Substitutions in a nanobody against a Marmoricola endophyticus stress response protein

The target was the Asp23/Gls24 family envelope stress response protein of Marmoricola endophyticus.

Target sequence: MAFRVHGVKETGPSYCRHVEGEALRRAVDAAMVPMVASLGGAGVLDAHWLPDRAGEPVVWLRVRTEIQRVELQAQAWLLPQVQVLLTRLSVPYAVIARLRLEVTSVEAEDDLLNG

Starting nanobody, numbered sequentially along the chain: EVQLVESGGGLVQAGDSLRLSCTASGRTSNIFAMAWFRQAPGKEREFVSVIFRNGGYTDYADSVRGRFSISADSAKNTVYLQMNSLKPEDTAVYYCAVVRLNDDGSPRVNGDLFHWGQGTQVTVSS

Predicted starting complex, target first:
């Protein structure tokens, strides 16, 4: 579900208004650049904003090693930092408050693909 | 709770500089980040700049990058926004905001990520 749909009158089944959804997705993806810049010292290589199957917002941060993932995922400041950086794009506060954060590693992804 | 007092706003001409200050008092121990937002008449409040206590990282909205600079004086519980090369489109009420963590380190819920100051008016005339 596109986050831009707040304020849109819903007249049918759940939908993603393709043009508004893409514009919102592109705007939120632009916030991923400063997110990587902010978190690069902690080892973050890239970040993605993807809704889950229920349409709830999830940010995925990707690091190189499992050690980095474990260390980063333990940091209580991580979620608030992501939330603050997302305010750059006037993302609705209710969406930011529901945000889930996931950390993954290249190492774990490679093990999954090759094991 | 935490109280925020902004100062330094005013009327200036395009090209001028201003320095805004925001002083935090009261419950300041769990402040994780301090930020500036602004709101022009008829527009939504928009992000301007942030400084994180962890690591001192700073960030800026693209519209002000290179012209504005955020800094902090932790001895005074104060954050500053140095605004250079001001343009008429910078005209807005500027709000100081803080992000506080709960005692267990979790973020606050129910949409109260920021605690807001009262705002200070900046008006840039051509």
């Amino acid at each position: 579900m596109a986050f831009r749909v707040h304020g849109v009158k819903e007249t049918g089944p759940s939908y993603c208004r393709h043009v508004e959804g893409e514009a919102l997705r592109r705007a939120v993806d632009a916030a991923m650049v400063p997110m990587v810049a902010s978190l690069g010292g902690a080892g973050v290589l890239d970040a993605h904003w993807l809704p889950d199957r229920a349409g709830e917002p999830v940010v995925w941060l990707r690091v190189r090693t499992e050690i980095q993932r474990v260390e980063l995922q333990a940091q209580a400041w991580l979620l608030p930092q992501v939330q603050v950086l997302l305010t750059r794009l006037s993302v609705p506060y209710a969406v930011i408050a529901r945000l889930r954060l996931e950390v993954t590693s290249v190492e774990a992804e490679d093990d999954l693909l090759n094991g | 709770e935490v109280q925020l007092v902004e100062s330094g706003g005013g009327l200036v001409q395009a090209g001028d500089s201003l320095r805004l200050s925001c002083t935090a008092s009261g419950r300041t121990s769990n402040i994780f980040a301090m930020a500036w937002f602004r709101q022009a008449p008829g527009k939504e409040r928009e992000f301007v700049s942030v400084i994180f206590r962890n690591g001192g990282y700073t960030d800026y909205a693209d519209s002000v990058r290179g012209r504005f600079s955020i800094s902090a004086d932790s001895a005074k519980n104060t954050v500053y926004l140095q605004m250079n090369s001001l343009k008429p489109e910078d005209t807005a009420v500027y709000y100081c905001a803080v992000v506080r963590l709960n005692d267990d380190g979790s973020p606050r819920v129910n949409g109260d990520l920021f605690h807001w100051g009262q705002g200070t008016q900046v008006t840039v005339s051509s």

All structures and changes in binding were computed predictions, not measurements.

(1) The first variant carried methionine in place of the nanobody's Tyr57 in CDR2, with valine for Gly105 and tyrosine for Asp112 in CDR3. It scored below the starting design, which remained the baseline. Neither sequence could be placed reliably on the target, so no contact could account for the difference.

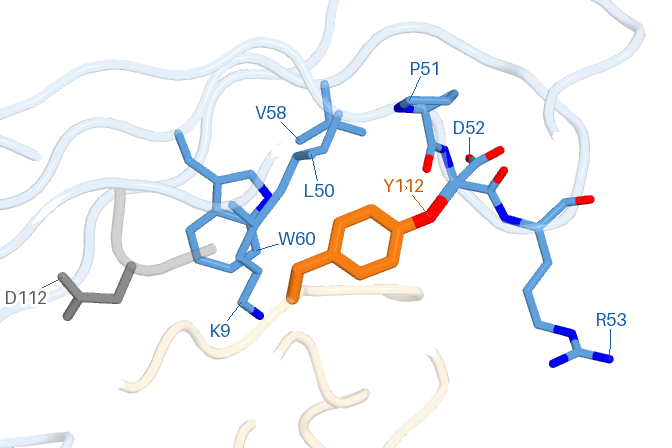
Tyrosine in place of Asp112 near target Lys9, Leu50, Asp52, Arg53 and Trp60, with the old side chain gray, the new one orange and target residues blue. Throughout, dashed lines are the polar contacts of just the one model drawn; the text counts only contacts that most of the models share.

(2) Valine in place of Leu113, in CDR3, was predicted to diminish binding and was dropped. The substitution shortened a hydrophobic side chain, but the binding position was still uncertain and offered no structural explanation.

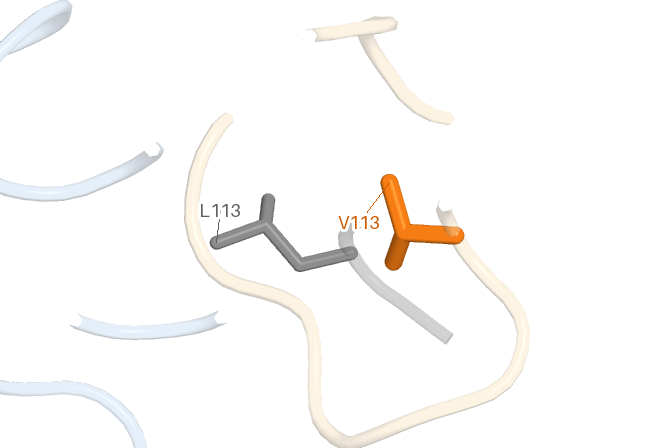
Valine in place of Leu113, with no target residue near enough to draw.

(3) This variant had serine in place of Asn54 and phenylalanine in place of Tyr57 in CDR2, plus phenylalanine for Val99 and valine for Pro107 in CDR3. It scored below the baseline and was set aside. The added hydrophobic character produced no well-defined complex, and the four effects could not be separated.

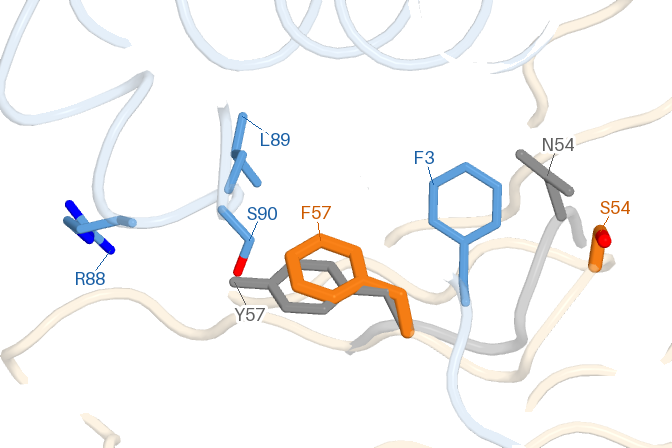
Phenylalanine in place of Tyr57 and serine in place of Asn54, with target Phe3, Arg88, Leu89 and Ser90.

(4) Asparagine in place of Gly55, in CDR2, was predicted to boost binding, and this variant became the baseline. The nanobody now took up a defined position against a helical surface of the target, and its new amide formed a hydrogen bond to the backbone of target Ser38. Glycine has no side chain to make such a bond, so the added polar group may have helped settle the loop on the target.

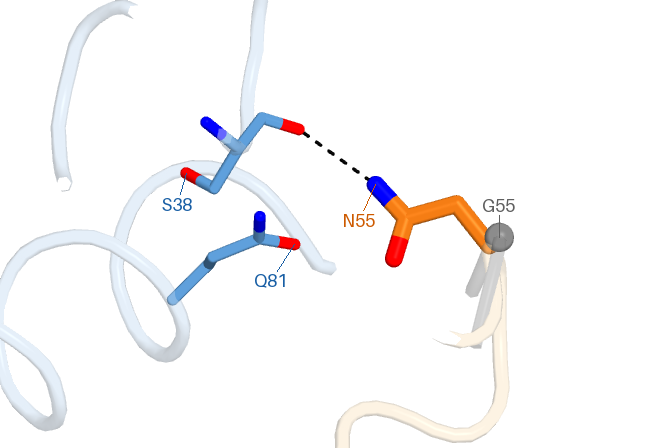
Asparagine in place of Gly55, with target Ser38 and Gln81.

(5) With valine in place of Phe32 in CDR1, arginine for Tyr57 in CDR2 and valine for Leu101 in CDR3, the next variant scored far below the baseline and was discarded. It no longer had a dependable placement. In the baseline, the nanobody's Phe32 and Leu101 both lay against target Trp77 and Pro80, and Phe32 also met target Gln81. Tyr57 rested on target Pro34, Ala37 and Ser38 and hydrogen-bonded to the Pro34 backbone. The shorter valines probably covered less of the hydrophobic surface, and arginine brought a charge to an uncharged patch, though no single cause was isolated.

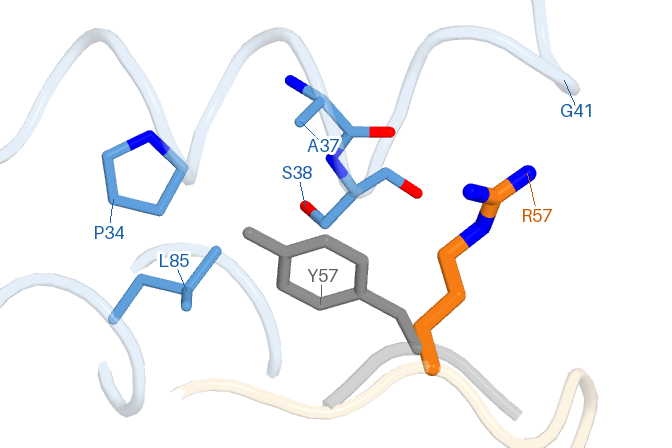
Arginine in place of Tyr57, with target Pro34, Ala37, Ser38, Gly41 and Leu85.

(6) Phenylalanine in place of Asn54 in CDR2, together with leucine for Pro107 in CDR3, was predicted to diminish binding greatly. The complex became ill-defined, and the baseline stood. The nanobody's Asn54 had formed a hydrogen bond with target Gln81, while its Pro107 had sat against target Ala76 and Pro80. A phenyl ring cannot replace that bond and needs more room, and removing proline can loosen a loop. Either could have contributed.

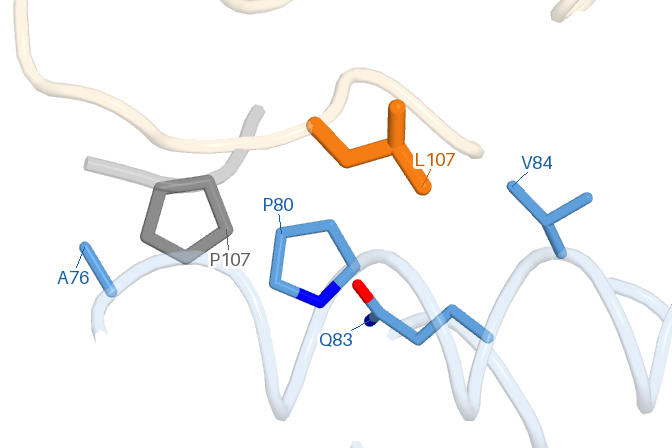
Leucine in place of Pro107, with target Ala76, Pro80, Gln83 and Val84.

(7) Leucine in place of Pro107 was then paired with methionine in place of Tyr57. The variant scored above the baseline and replaced it. The nanobody shifted on the target: its Met57 met target Ala42 instead of the tyrosine's partners, and its Leu107 kept target Pro80 while exchanging Ala76 for Gln83. Elsewhere in the nanobody, Phe32 reached target Val84, Asn54 lay against target Trp77, and Asn55 moved its hydrogen bond from target Ser38 to Gln81. The nanobody's Asp62 lost a salt bridge to target Arg88, and its Leu113 left target Gln83. The two flexible, nonpolar side chains may have allowed a better overall fit. Since Leu107 was tolerated here, Phe54 was the likelier liability in variant 6.

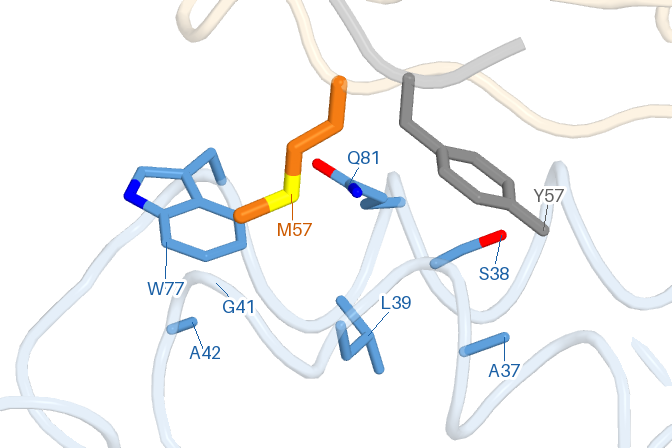
Methionine in place of Tyr57, with target Ser38, Leu39, Gly41, Ala42, Trp77 and Gln81.

(8) A large predicted loss of binding followed valine in place of Phe32 in CDR1, asparagine for Asp59 in CDR2, and valine for Gly105 and arginine for Leu107 in CDR3. The variant had no reliable placement and was not kept. The nanobody's Asp59 had formed a salt bridge with target Arg88, hydrogen-bonded to target Ser38 and touched target Leu85. Neutral asparagine could not preserve the charge pairing. The variant also gave up the Phe32 ring and put a charge where Leu107 had covered target Pro80 and Gln83, whereas Gly105 had only grazed that proline. Several plausible causes therefore overlapped.

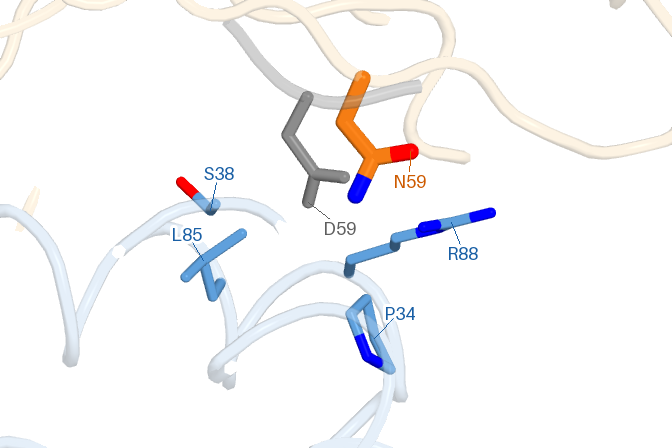
Asparagine in place of Asp59, with target Pro34, Ser38, Leu85 and Arg88.

(9) Tryptophan in place of Arg53 and proline in place of Asn54 in CDR2 were combined with threonine for Ser106 and aspartate for Asn110 in CDR3. The result scored above the baseline, and all four were carried forward. Nanobody positions 53 and 106 made no consistent target contact before or after. Pro54 lay against target Trp77, as the asparagine had, and Asp110 just brushed target Tyr93. The unchanged nanobody residue Val109 gained contact with target Ala97. Proline may have stiffened CDR2 while offering a nonpolar surface to the target's indole ring, but the contacts explained the gain only in part.

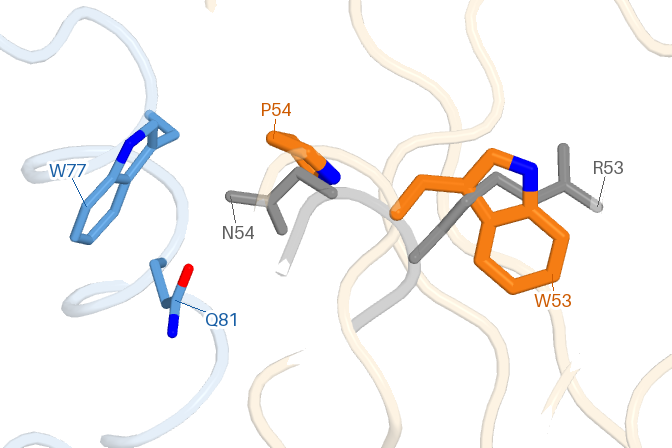
Proline in place of Asn54 and tryptophan in place of Arg53, with target Trp77 and Gln81.

(10) The next variant had isoleucine in place of Phe52, leucine for Pro54 and glutamine for Met57 in CDR2, with serine for Asp110 in CDR3. It scored far below the baseline, lost its defined position and was dropped. The nanobody's Phe52 had covered target Gln81, Val84 and Leu85, its Pro54 had met target Trp77, and its Met57 had by then settled against target Leu39 and Gly41. Altering all three probably disturbed much of the CDR2 packing. Asp110, with only its glancing contact, seemed a less likely cause.

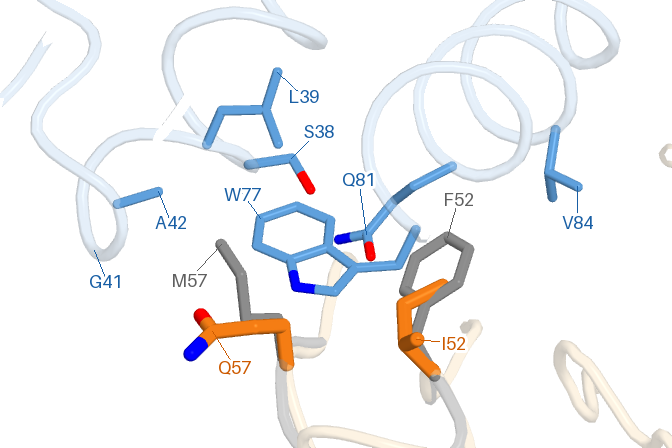
Glutamine in place of Met57 and isoleucine in place of Phe52, with target Leu39, Gly41, Ala42, Gln81 and Val84.

(11) Leucine in place of Asn55 and glutamine in place of Thr58, both in CDR2, were predicted to diminish binding sharply and were not retained. The nanobody still had a defined position. Its Leu55 kept contact with target Trp77 and added target Ala42, but could not form the asparagine's hydrogen bond to target Gln81. Nanobody position 58 only skimmed target Ser38 with either side chain. The lost bond was thus the likelier cause, suggesting that extra hydrophobic contact did not compensate for it.

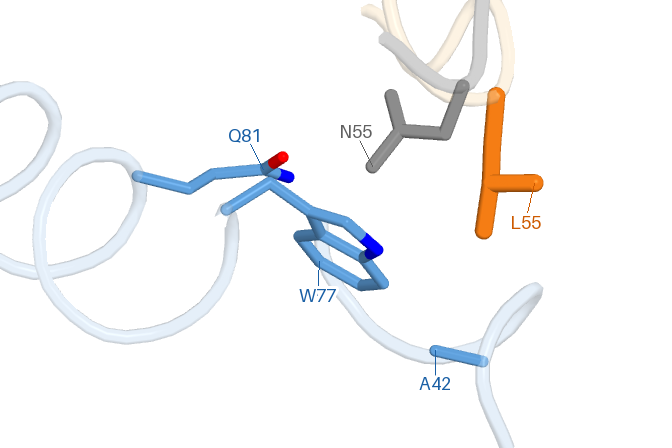
Leucine in place of Asn55, with target Ala42, Trp77 and Gln81.

(12) Three conservative CDR3 substitutions, isoleucine in place of Val99, methionine for Leu113 and tyrosine for Phe114, were together predicted to boost binding and gave a new baseline. The nanobody's Ile99 rested against target Val84, which the valine had scarcely reached. Met113 kept contact with target Thr87 and extended to Tyr93. Nanobody position 114 stayed marginal, brushing target Val84 and Thr87 instead of Thr87 and Tyr93. The added bulk at 99 and reach at 113 plausibly filled small gaps, although neither was tested alone.

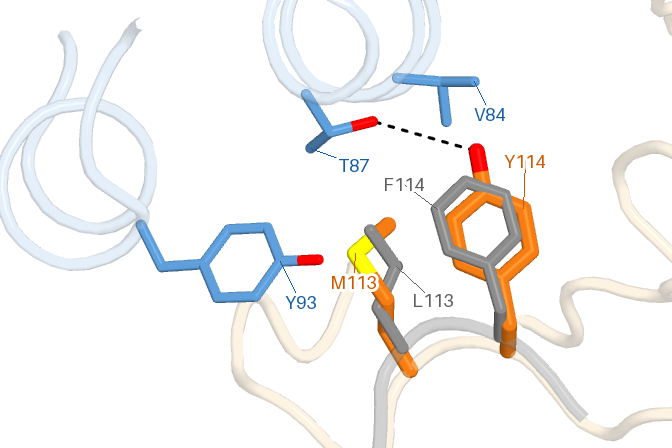
Methionine in place of Leu113 and tyrosine in place of Phe114, with target Val84, Thr87 and Tyr93.

(13) With leucine in place of Phe52 in CDR2 and aspartate for Gly111 in CDR3, the variant scored far below the baseline and was discarded. Its position on the target became uncertain. Leucine, though hydrophobic, lacks the broad, flat ring that had spanned target Gln81, Val84 and Leu85. The nanobody's Gly111 had made only slight contact with target Tyr93, but a charged side chain there could also have altered the loop.

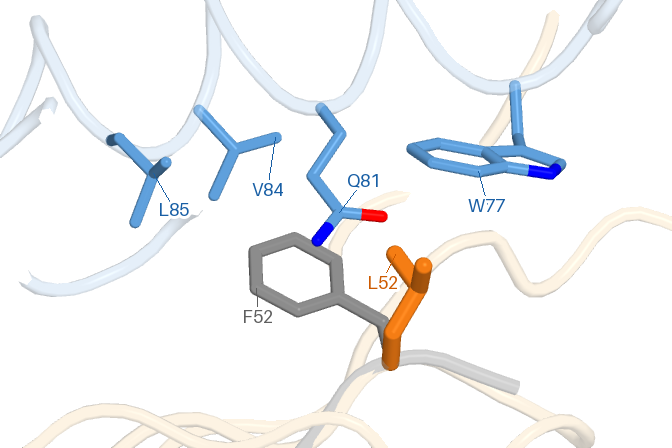
Leucine in place of Phe52, with target Trp77, Gln81, Val84 and Leu85.

(14) Tyrosine in place of Phe32 in CDR1 and glutamate in place of Ile99 in CDR3 were predicted to diminish binding greatly. No reliable complex remained, and the baseline was kept. Both original side chains had lain against target Val84, and Phe32 had also met target Trp77, Pro80 and Gln81. Burying a hydroxyl or a carboxylate on this largely nonpolar surface would probably be costly, but the pair did not reveal which mattered more.

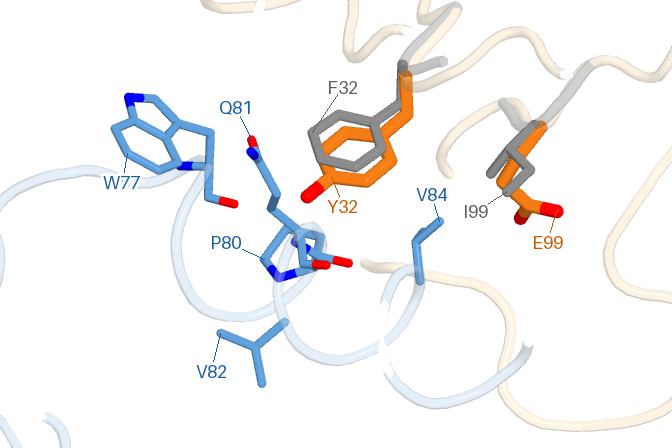
Tyrosine in place of Phe32 and glutamate in place of Ile99, with target Trp77, Pro80, Gln81, Val82 and Val84.

(15) Serine in place of Phe52, the sole substitution, scored far below the baseline and was not kept. The nanobody again had no settled position. Small, polar serine presumably left target Gln81, Val84 and Leu85 uncovered. This variant isolated the importance of the CDR2 phenylalanine and agreed with variants 10 and 13, where isoleucine and leucine had come with other substitutions.

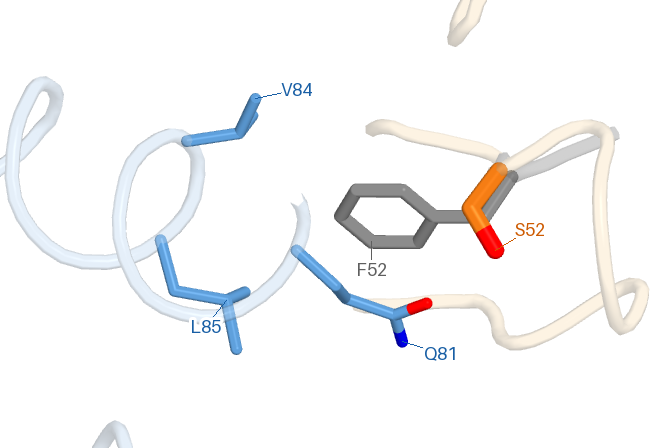
Serine in place of Phe52, with target Gln81, Val84 and Leu85.

Variant 12 was the best design overall. It scored far above the starting nanobody and had a confidently predicted interface. It carried Trp53, Pro54, Asn55 and Met57 in CDR2, and Ile99, Thr106, Leu107, Asp110, Met113 and Tyr114 in CDR3.

Final sequence: EVQLVESGGGLVQAGDSLRLSCTASGRTSNIFAMAWFRQAPGKEREFVSVIFWPNGMTDYADSVRGRFSISADSAKNTVYLQMNSLKPEDTAVYYCAVIRLNDDGTLRVDGDMYHWGQGTQVTVSS

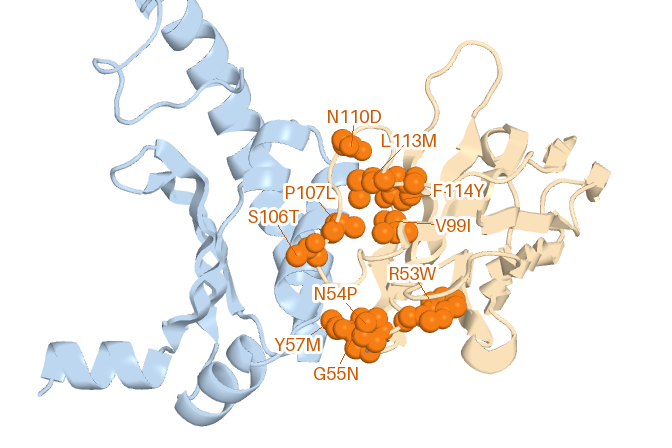
The whole final complex, with the target pale blue, the nanobody pale orange and side chains that differ from the start as orange spheres.

The predictions favored broad nonpolar coverage of the target's helical surface around Trp77, Pro80, Gln81, Val84 and Leu85. The nanobody's Phe52 and Phe32 lay at the center, with the evidence firmest for Phe52, and were flanked by Pro54, Ile99, Leu101 and Leu107. On one side, the nanobody's flexible Met57 covered target Leu39, Gly41 and Ala42. On the other, its Val109 and Met113 together covered target Gln83, Thr87, Tyr93, Ile96 and Ala97.

The favored design also supplied two polar partners: an amide at nanobody position 55 for target Gln81, and a carboxylate at position 59 for target Arg88. That arginine also lay against the nanobody's framework Phe47 and near its Arg65, a possible repulsion that went untested. The predictions argued against shrinking either central phenylalanine, removing either polar partner, or placing charges at nanobody positions 57, 99 and 107, although most of this evidence came from combined substitutions.